Shaping a nanobody against the Pam3 plug gp18 domain

The nanobody covers a surface formed by the target's N-terminal strand, neighbouring strands and loops, and a helix near the C-terminus. The target is a cyanophage baseplate Pam3 plug gp18 domain-containing protein from Enterobacterales.

Target sequence: MIVINLADHNDFITEVLLDGQVYFLHFGWNSEWRQWEMGIENTRNERIIAGVPVNPFTDILGAYRRLAIPQGAFIVLLENGDTLGRQSFVTGLASLIYLTAEELDNANGNLVQALLRD

Starting nanobody: QVQLVESGGGLVQPGRSLRLSCAASGYTGSPKLMAWYRQAPGKQRELVASILRIGLTSYADSVKGRFTISRDNGKNTVYLQMNSLKPEDTAVYYCNVRQRGYWGQGTQVTVSS

Predicted complex (target, then binder):
Amino acid sequence: MIVINLADHNDFITEVLLDGQVYFLHFGWNSEWRQWEMGIENTRNERIIAGVPVNPFTDILGAYRRLAIPQGAFIVLLENGDTLGRQSFVTGLASLIYLTAEELDNANGNLVQALLRD
Amino acid sequence: QVQLVESGGGLVQPGRSLRLSCAASGYTGSPKLMAWYRQAPGKQRELVASILRIGLTSYADSVKGRFTISRDNGKNTVYLQMNSLKPEDTAVYYCNVRQRGYWGQGTQVTVSS
Repeated sequence: MIVINLADHNDFITEVLLDGQVYFLHFGWNSEWRQWEMGIENTRNERIIAGVPVNPFTDILGAYRRLAIPQGAFIVLLENGDTLGRQSFVTGLASLIYLTAEELDNANGNLVQALLRD
Repeated sequence: QVQLVESGGGLVQPGRSLRLSCAASGYTGSPKLMAWYRQAPGKQRELVASILRIGLTSYADSVKGRFTISRDNGKNTVYLQMNSLKPEDTAVYYCNVRQRGYWGQGTQVTVSS
């Protein structure tokens, strides 16, 4: 797995190496809907996905796997409560991780579900 | 309130082993993510290994195959077994559970002839 570093800003981009490919993850705090949103840009400056809600109860990009995105899973680890707030990542009340494609393939059937039920 | 106490560091020769421990006190429950970091003089603190409460582990490339992270969820304790130590592993080692910006004193590991 990879622990994704999130900045203390309302809008930022972070570079990550996921399954052997470089991506630019875009994060923004939507103050109107009070939620984090993410997008993915490739090294050709193509924004493959934009404005996807960071939902702490699901595989965040699971519905988009037919696109040219990383084939692993983005999961929020929420330590307390059921709310992902603006400060949750900075304070450590939440962490964002990426489960690699290999980890999903090698899992004994339900790695994402095991994390979400934890 | 949460205190992190690292232990098990020392001066060892290259190729030897050390086992680090970190006990978290003042913490209720079991953290979902625990990790070991290290910082050499003049360098930035780097992630060495991480472990989830469900047991999934991850390692920096420089330590893969040599270091093993483990945890005891009942004791809120994380361990780092460090084998085949190299001079490049010389650093202060820190554990972290989930409170960014809060670091203990760490434990010194020195690998030298």

All structures and outcomes here are computed predictions, with no binding measured. Numbering runs sequentially along each chain rather than following an antibody scheme. Every change is to the binder, and each mutant is compared with the baseline, the best design so far.

1. Q: What follows from changing arginine 98 and arginine 100 to glycine in CDR3? A: The mutant ranks better and becomes the baseline. Arg98 only grazes the target, while Arg100 hydrogen-bonds to the backbone of target Phe89. The glycines make little contact, but binder Leu33 gains a backbone hydrogen bond to target Glu79, and binder Gln99 now meets target Val3 and bonds to the Ile4 backbone. Removing bulk may let these neighbours settle.

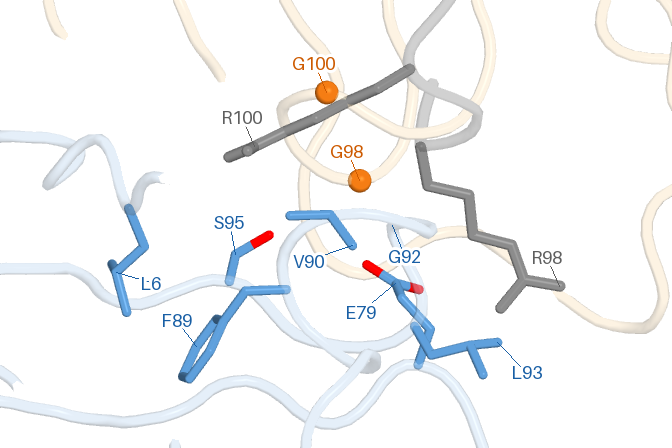
Arginines 98 and 100 to glycine near target Glu79, Phe89 and Gly92, with old side chains gray, new ones orange and target residues blue. Only one of the repeated predictions is pictured each time, with dashes for its possible hydrogen bonds; only those that persist from model to model count as bonds in the text.

2. Q: How does serine 58 to glycine in CDR2 fare? A: It is expected to enhance affinity and is kept. Ser58 rests against target Met1 and bonds to its backbone. Gly58 hardly reaches Met1, but binder Thr57 now pairs with it, backbone to backbone. That bond seems to outweigh both the serine's contacts and binder Lys32's lost contact with target Leu77.

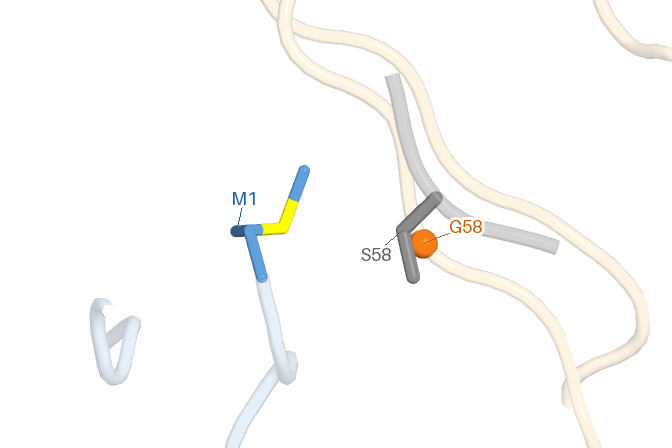
Serine 58 to glycine beside target Met1.

3. Q: What about isoleucine 54 to histidine with leucine 56 to asparagine, both in CDR2? A: This pair ranks far worse. His54 keeps target Leu115 but loses Asp118, and Asn56 trades target Met1 and Glu103 for Leu111. More polar side chains probably suit this largely hydrophobic patch poorly, though neither change is isolated.

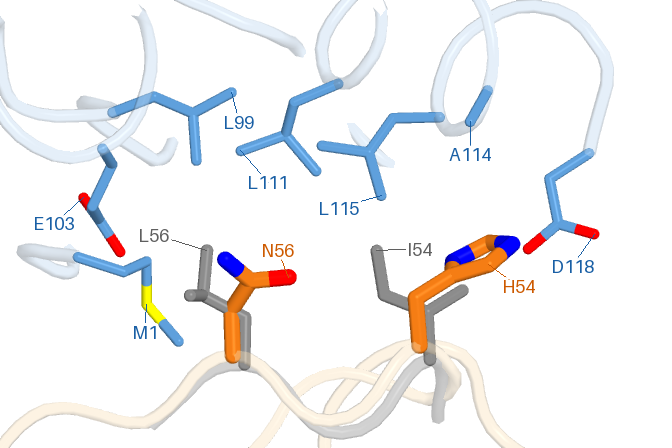
Isoleucine 54 to histidine and leucine 56 to asparagine near target Met1, Leu111 and Leu115.

4. Q: Suppose we change threonine 57 to isoleucine and glycine 98 to glutamine? A: Affinity is expected to fall sharply. Position 57 loses its backbone pairing with target Met1. Gln98 presses on target Glu79 and Gly92, while binder Leu33 loses its bond to Glu79. The added packing apparently cannot repay two lost hydrogen bonds.

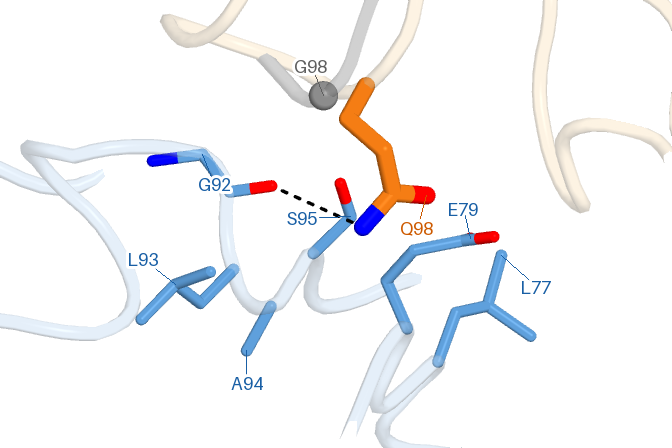
Glycine 98 to glutamine near target Glu79 and Gly92.

5. Q: How do leucine 52 to isoleucine, glycine 98 to threonine and glutamine 99 to serine combine? A: They rank worse. In CDR2, Ile52 holds target Met1 and Leu115 but drops Ile97. Thr98 adds a bond to the target's Gly92 backbone. Ser99 bonds to target Ser95 but gives up Val3 and Ile4, perhaps because it is too short.

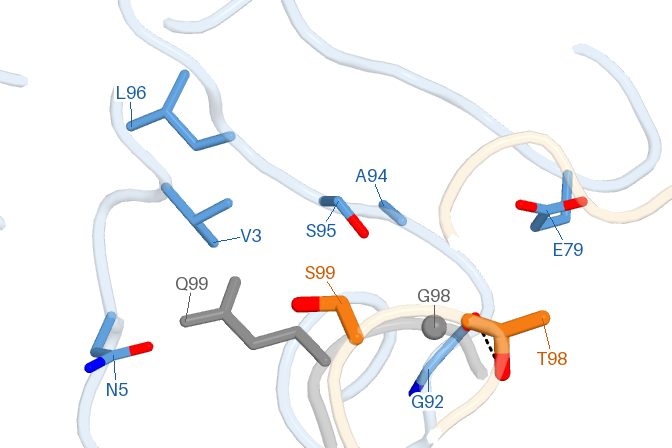
Glycine 98 to threonine and glutamine 99 to serine near target Val3, Gly92 and Ser95.

6. Q: What comes of leucine 33 to phenylalanine, threonine 57 to lysine and glycine 100 to proline, one in each CDR? A: The mutant ranks far worse. Phe33 still meets target Val3 and Pro100 leans on target Thr91, but hydrogen bonds from positions 33, 57 and 99 to target Glu79, Met1 and Ile4 disappear. The damage cannot be assigned to one change.

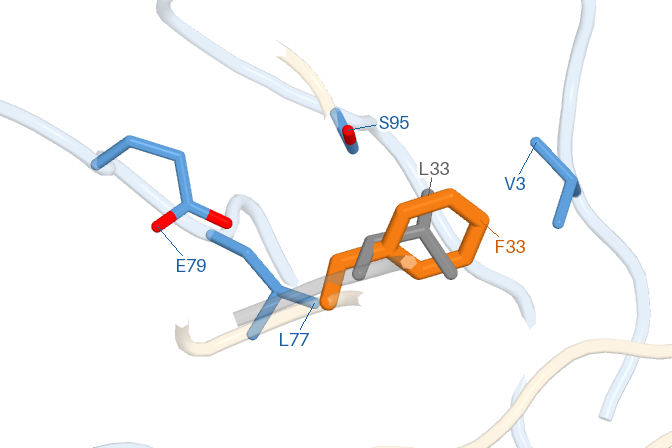
Leucine 33 to phenylalanine near target Val3 and Glu79.

7. Q: And lysine 32 to tyrosine, isoleucine 54 to valine and glutamine 99 to methionine? A: Together they are expected to reduce affinity greatly. In CDR1, Tyr32 adds target Phe57 and Leu77. Val54 exchanges target Asp118 for Leu111, and Met99 gains backbone bonds but loses the bond to target Ile4. Binder Leu52 and Leu56 also shed contacts, so a loosened CDR2 may outweigh the gains.

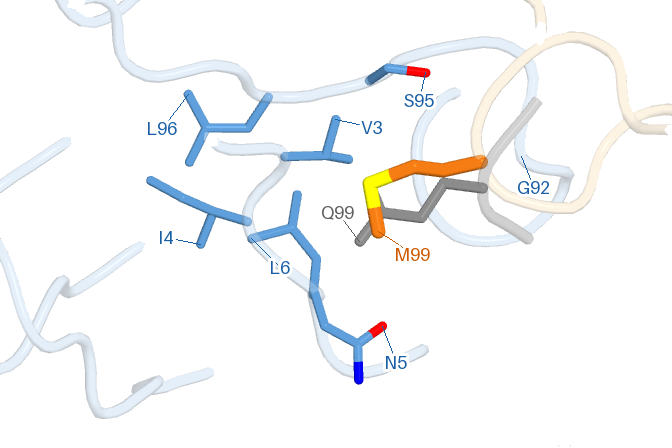
Glutamine 99 to methionine near target Val3, Ile4 and Ser95.

8. Q: What if arginine 53 to tyrosine accompanies glycines 98 and 100 to arginine? A: The result ranks far worse. In CDR2, Tyr53 lies against target Leu115 and Asp118 but lacks the charge for arginine's salt bridge to Asp118. The restored arginines bond to the target backbone at Gly92 and Leu6, while CDR1 loses bonds to target Leu78 and Glu79. Both losses plausibly contribute.

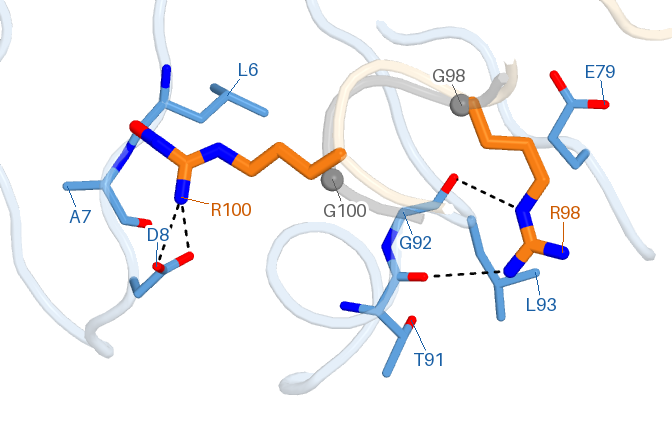
Glycines 98 and 100 to arginine near target Leu6, Glu79 and Gly92.

9. Q: What does glutamine 99 to tyrosine do alone? A: It is expected to reduce affinity. Contacts with target Val3, Ile4 and Ser95 give way to a backbone pairing with Gly92. The ring probably cannot fit where the slender amide does.

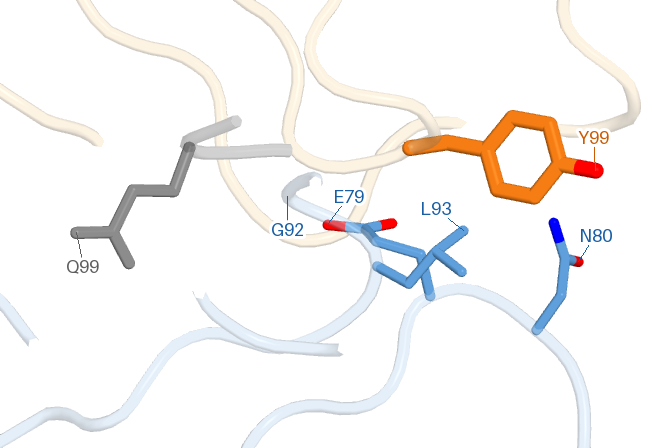
Glutamine 99 to tyrosine near target Glu79 and Gly92, with the old binder laid onto the new pose.

10. Q: How does arginine 53 to valine fare with threonine 57 to lysine? A: It ranks far worse. No reliable binding arrangement emerges, so the new contacts are unknown. The old residues hold target Asp118 and Met1, and valine cannot supply the salt bridge, which may be part of the cause.

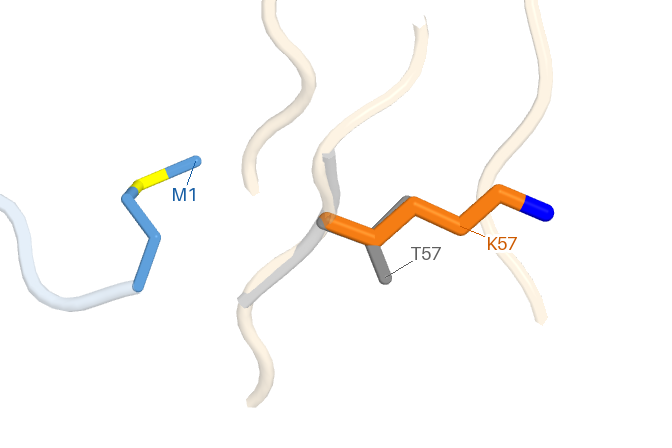
Threonine 57 to lysine beside target Met1, with the mutant laid onto the earlier design's pose.

11. Q: What about glycine 98 to asparagine with glycine 100 to arginine? A: Lower affinity is expected. Asn98 sits more firmly on target Gly92, while Arg100, like the glycine, only skims that region. Binder Leu33 again loses its bond to target Glu79, suggesting that bulk here can disturb CDR1.

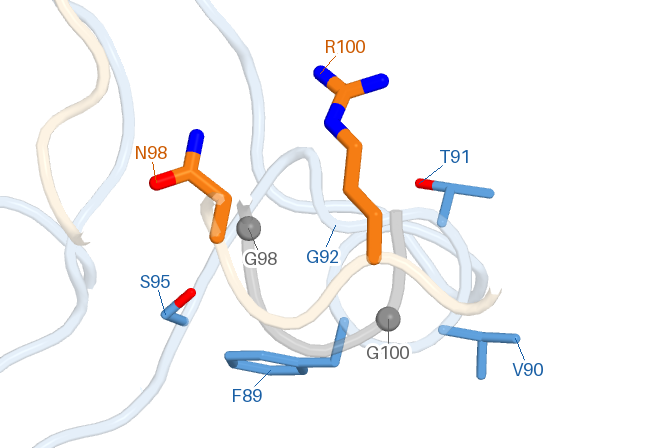
Glycine 98 to asparagine and glycine 100 to arginine near target Thr91 and Gly92.

12. Q: Where does leucine 56 to threonine rank? A: It ranks worse. Leucine nestles against target Met1 and Glu103, which the shorter threonine merely brushes. CDR1 also rearranges its contacts, gaining target Asn80 and Leu77 but losing Val3 and its backbone bonds to Glu79. Leucine's reach may help seat the whole binder.

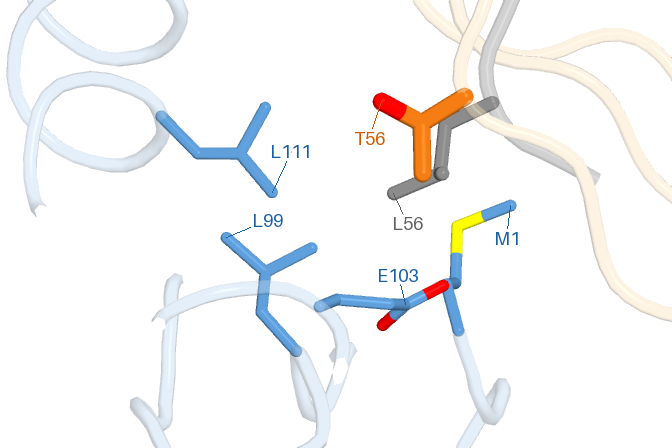
Leucine 56 to threonine near target Met1 and Glu103.

13. Q: What follows from glutamine 99 to leucine? A: The change is expected to reduce affinity. Leucine preserves packing with target Val3 and Ser95, but the Ile4 hydrogen bond goes, and binder Leu33 slips off Val3. This suggests that glutamine's amide matters as well as its size.

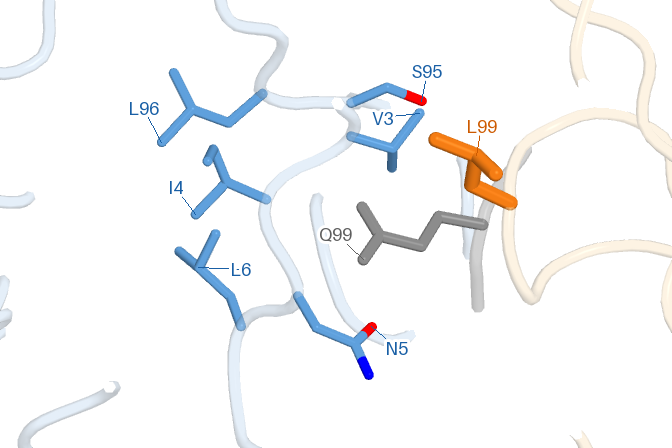
Glutamine 99 to leucine near target Val3, Ile4 and Ser95.

14. Q: How do tyrosine 27 to valine and arginine 53 to lysine fare? A: The pair ranks worse. In CDR1, Tyr27 bonds to target Glu79, whereas Val27 finds no lasting partner. Lys53 retains the salt bridge to target Asp118, though binder Ile54 loses touch with that residue. Either change could be responsible.

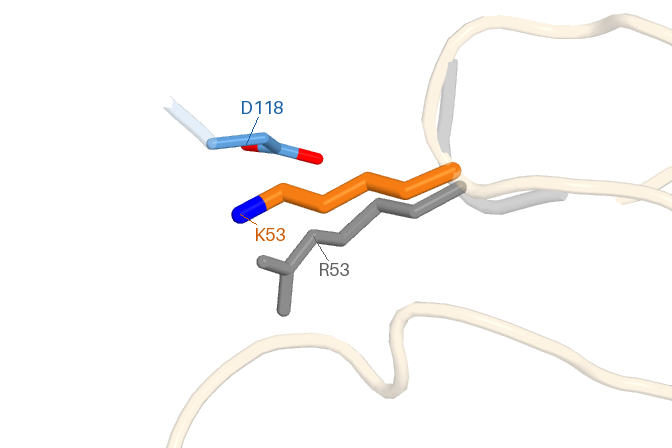
Arginine 53 to lysine beside target Asp118.

15. Q: What does leucine 56 to phenylalanine do? A: It is expected to reduce affinity greatly. The ring keeps target Met1 and Glu103 and adds Leu111, so the contacts do not explain the result. A strained fit is one possibility.

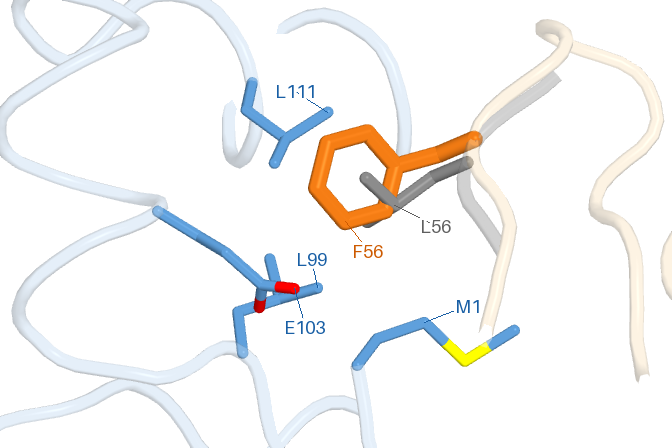
Leucine 56 to phenylalanine near target Met1, Glu103 and Leu111.

16. Q: What comes of serine 30 to threonine, lysine 32 to arginine and glycine 101 to alanine? A: The mutant ranks better, and all three are kept. Position 30 makes no lasting contact either way. Arg32 preserves the bonds to target Leu78 and Glu79, while adding contact with Phe57 and a bond to the Asp118 backbone. In CDR3, Ala101 settles on target Gly92 and Leu93, in a region glycine only grazes. Arginine's broad hydrogen-bonding tip and alanine's methyl may both help, but neither is tested alone.

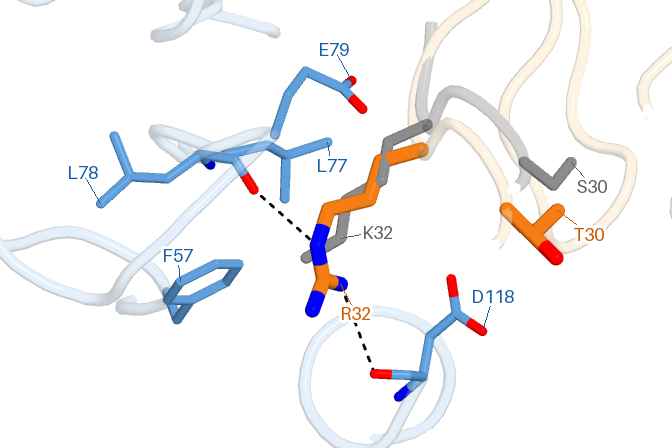
Lysine 32 to arginine and serine 30 to threonine, with target Phe57, Leu78, Glu79 and Asp118.

Mutant 16, which also carries the changes from mutants 1 and 2, is the best overall. It ranks far better than the start, and its interface is predicted with confidence.

Final nanobody: QVQLVESGGGLVQPGRSLRLSCAASGYTGTPRLMAWYRQAPGKQRELVASILRIGLTGYADSVKGRFTISRDNGKNTVYLQMNSLKPEDTAVYYCNVGQGAYWGQGTQVTVSS

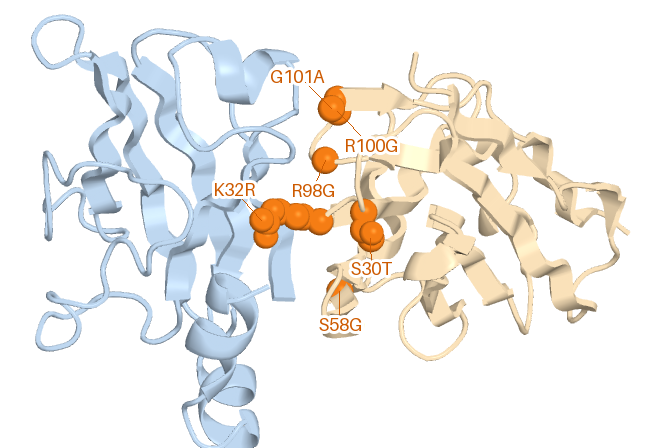
The final complex, with the target pale blue, the binder pale orange and side chains that differ from the start as orange spheres.

The predictions favor a binder that hydrogen-bonds to this target's exposed backbone: binder Thr57 to Met1, Gln99 to Ile4, and Arg32 to Leu78. They also favor partners for its acidic residues, with binder Arg53 offering target Asp118 a positive charge, and binder Tyr27 and the CDR1 backbone bonding to target Glu79. Medium aliphatic side chains at binder positions 33, 52, 54 and 56 cover the hydrophobic surface around target Met1, Val3 and Leu115.

Small residues are favored nearby: glycine at binder position 58 and, on the evidence of combined changes, glycine at 98 and 100 and alanine at 101. The predictions argue against replacing binder Leu56 with a shorter polar residue or a ring, giving up Gln99, or adding bulk that gains packing at the cost of these hydrogen bonds.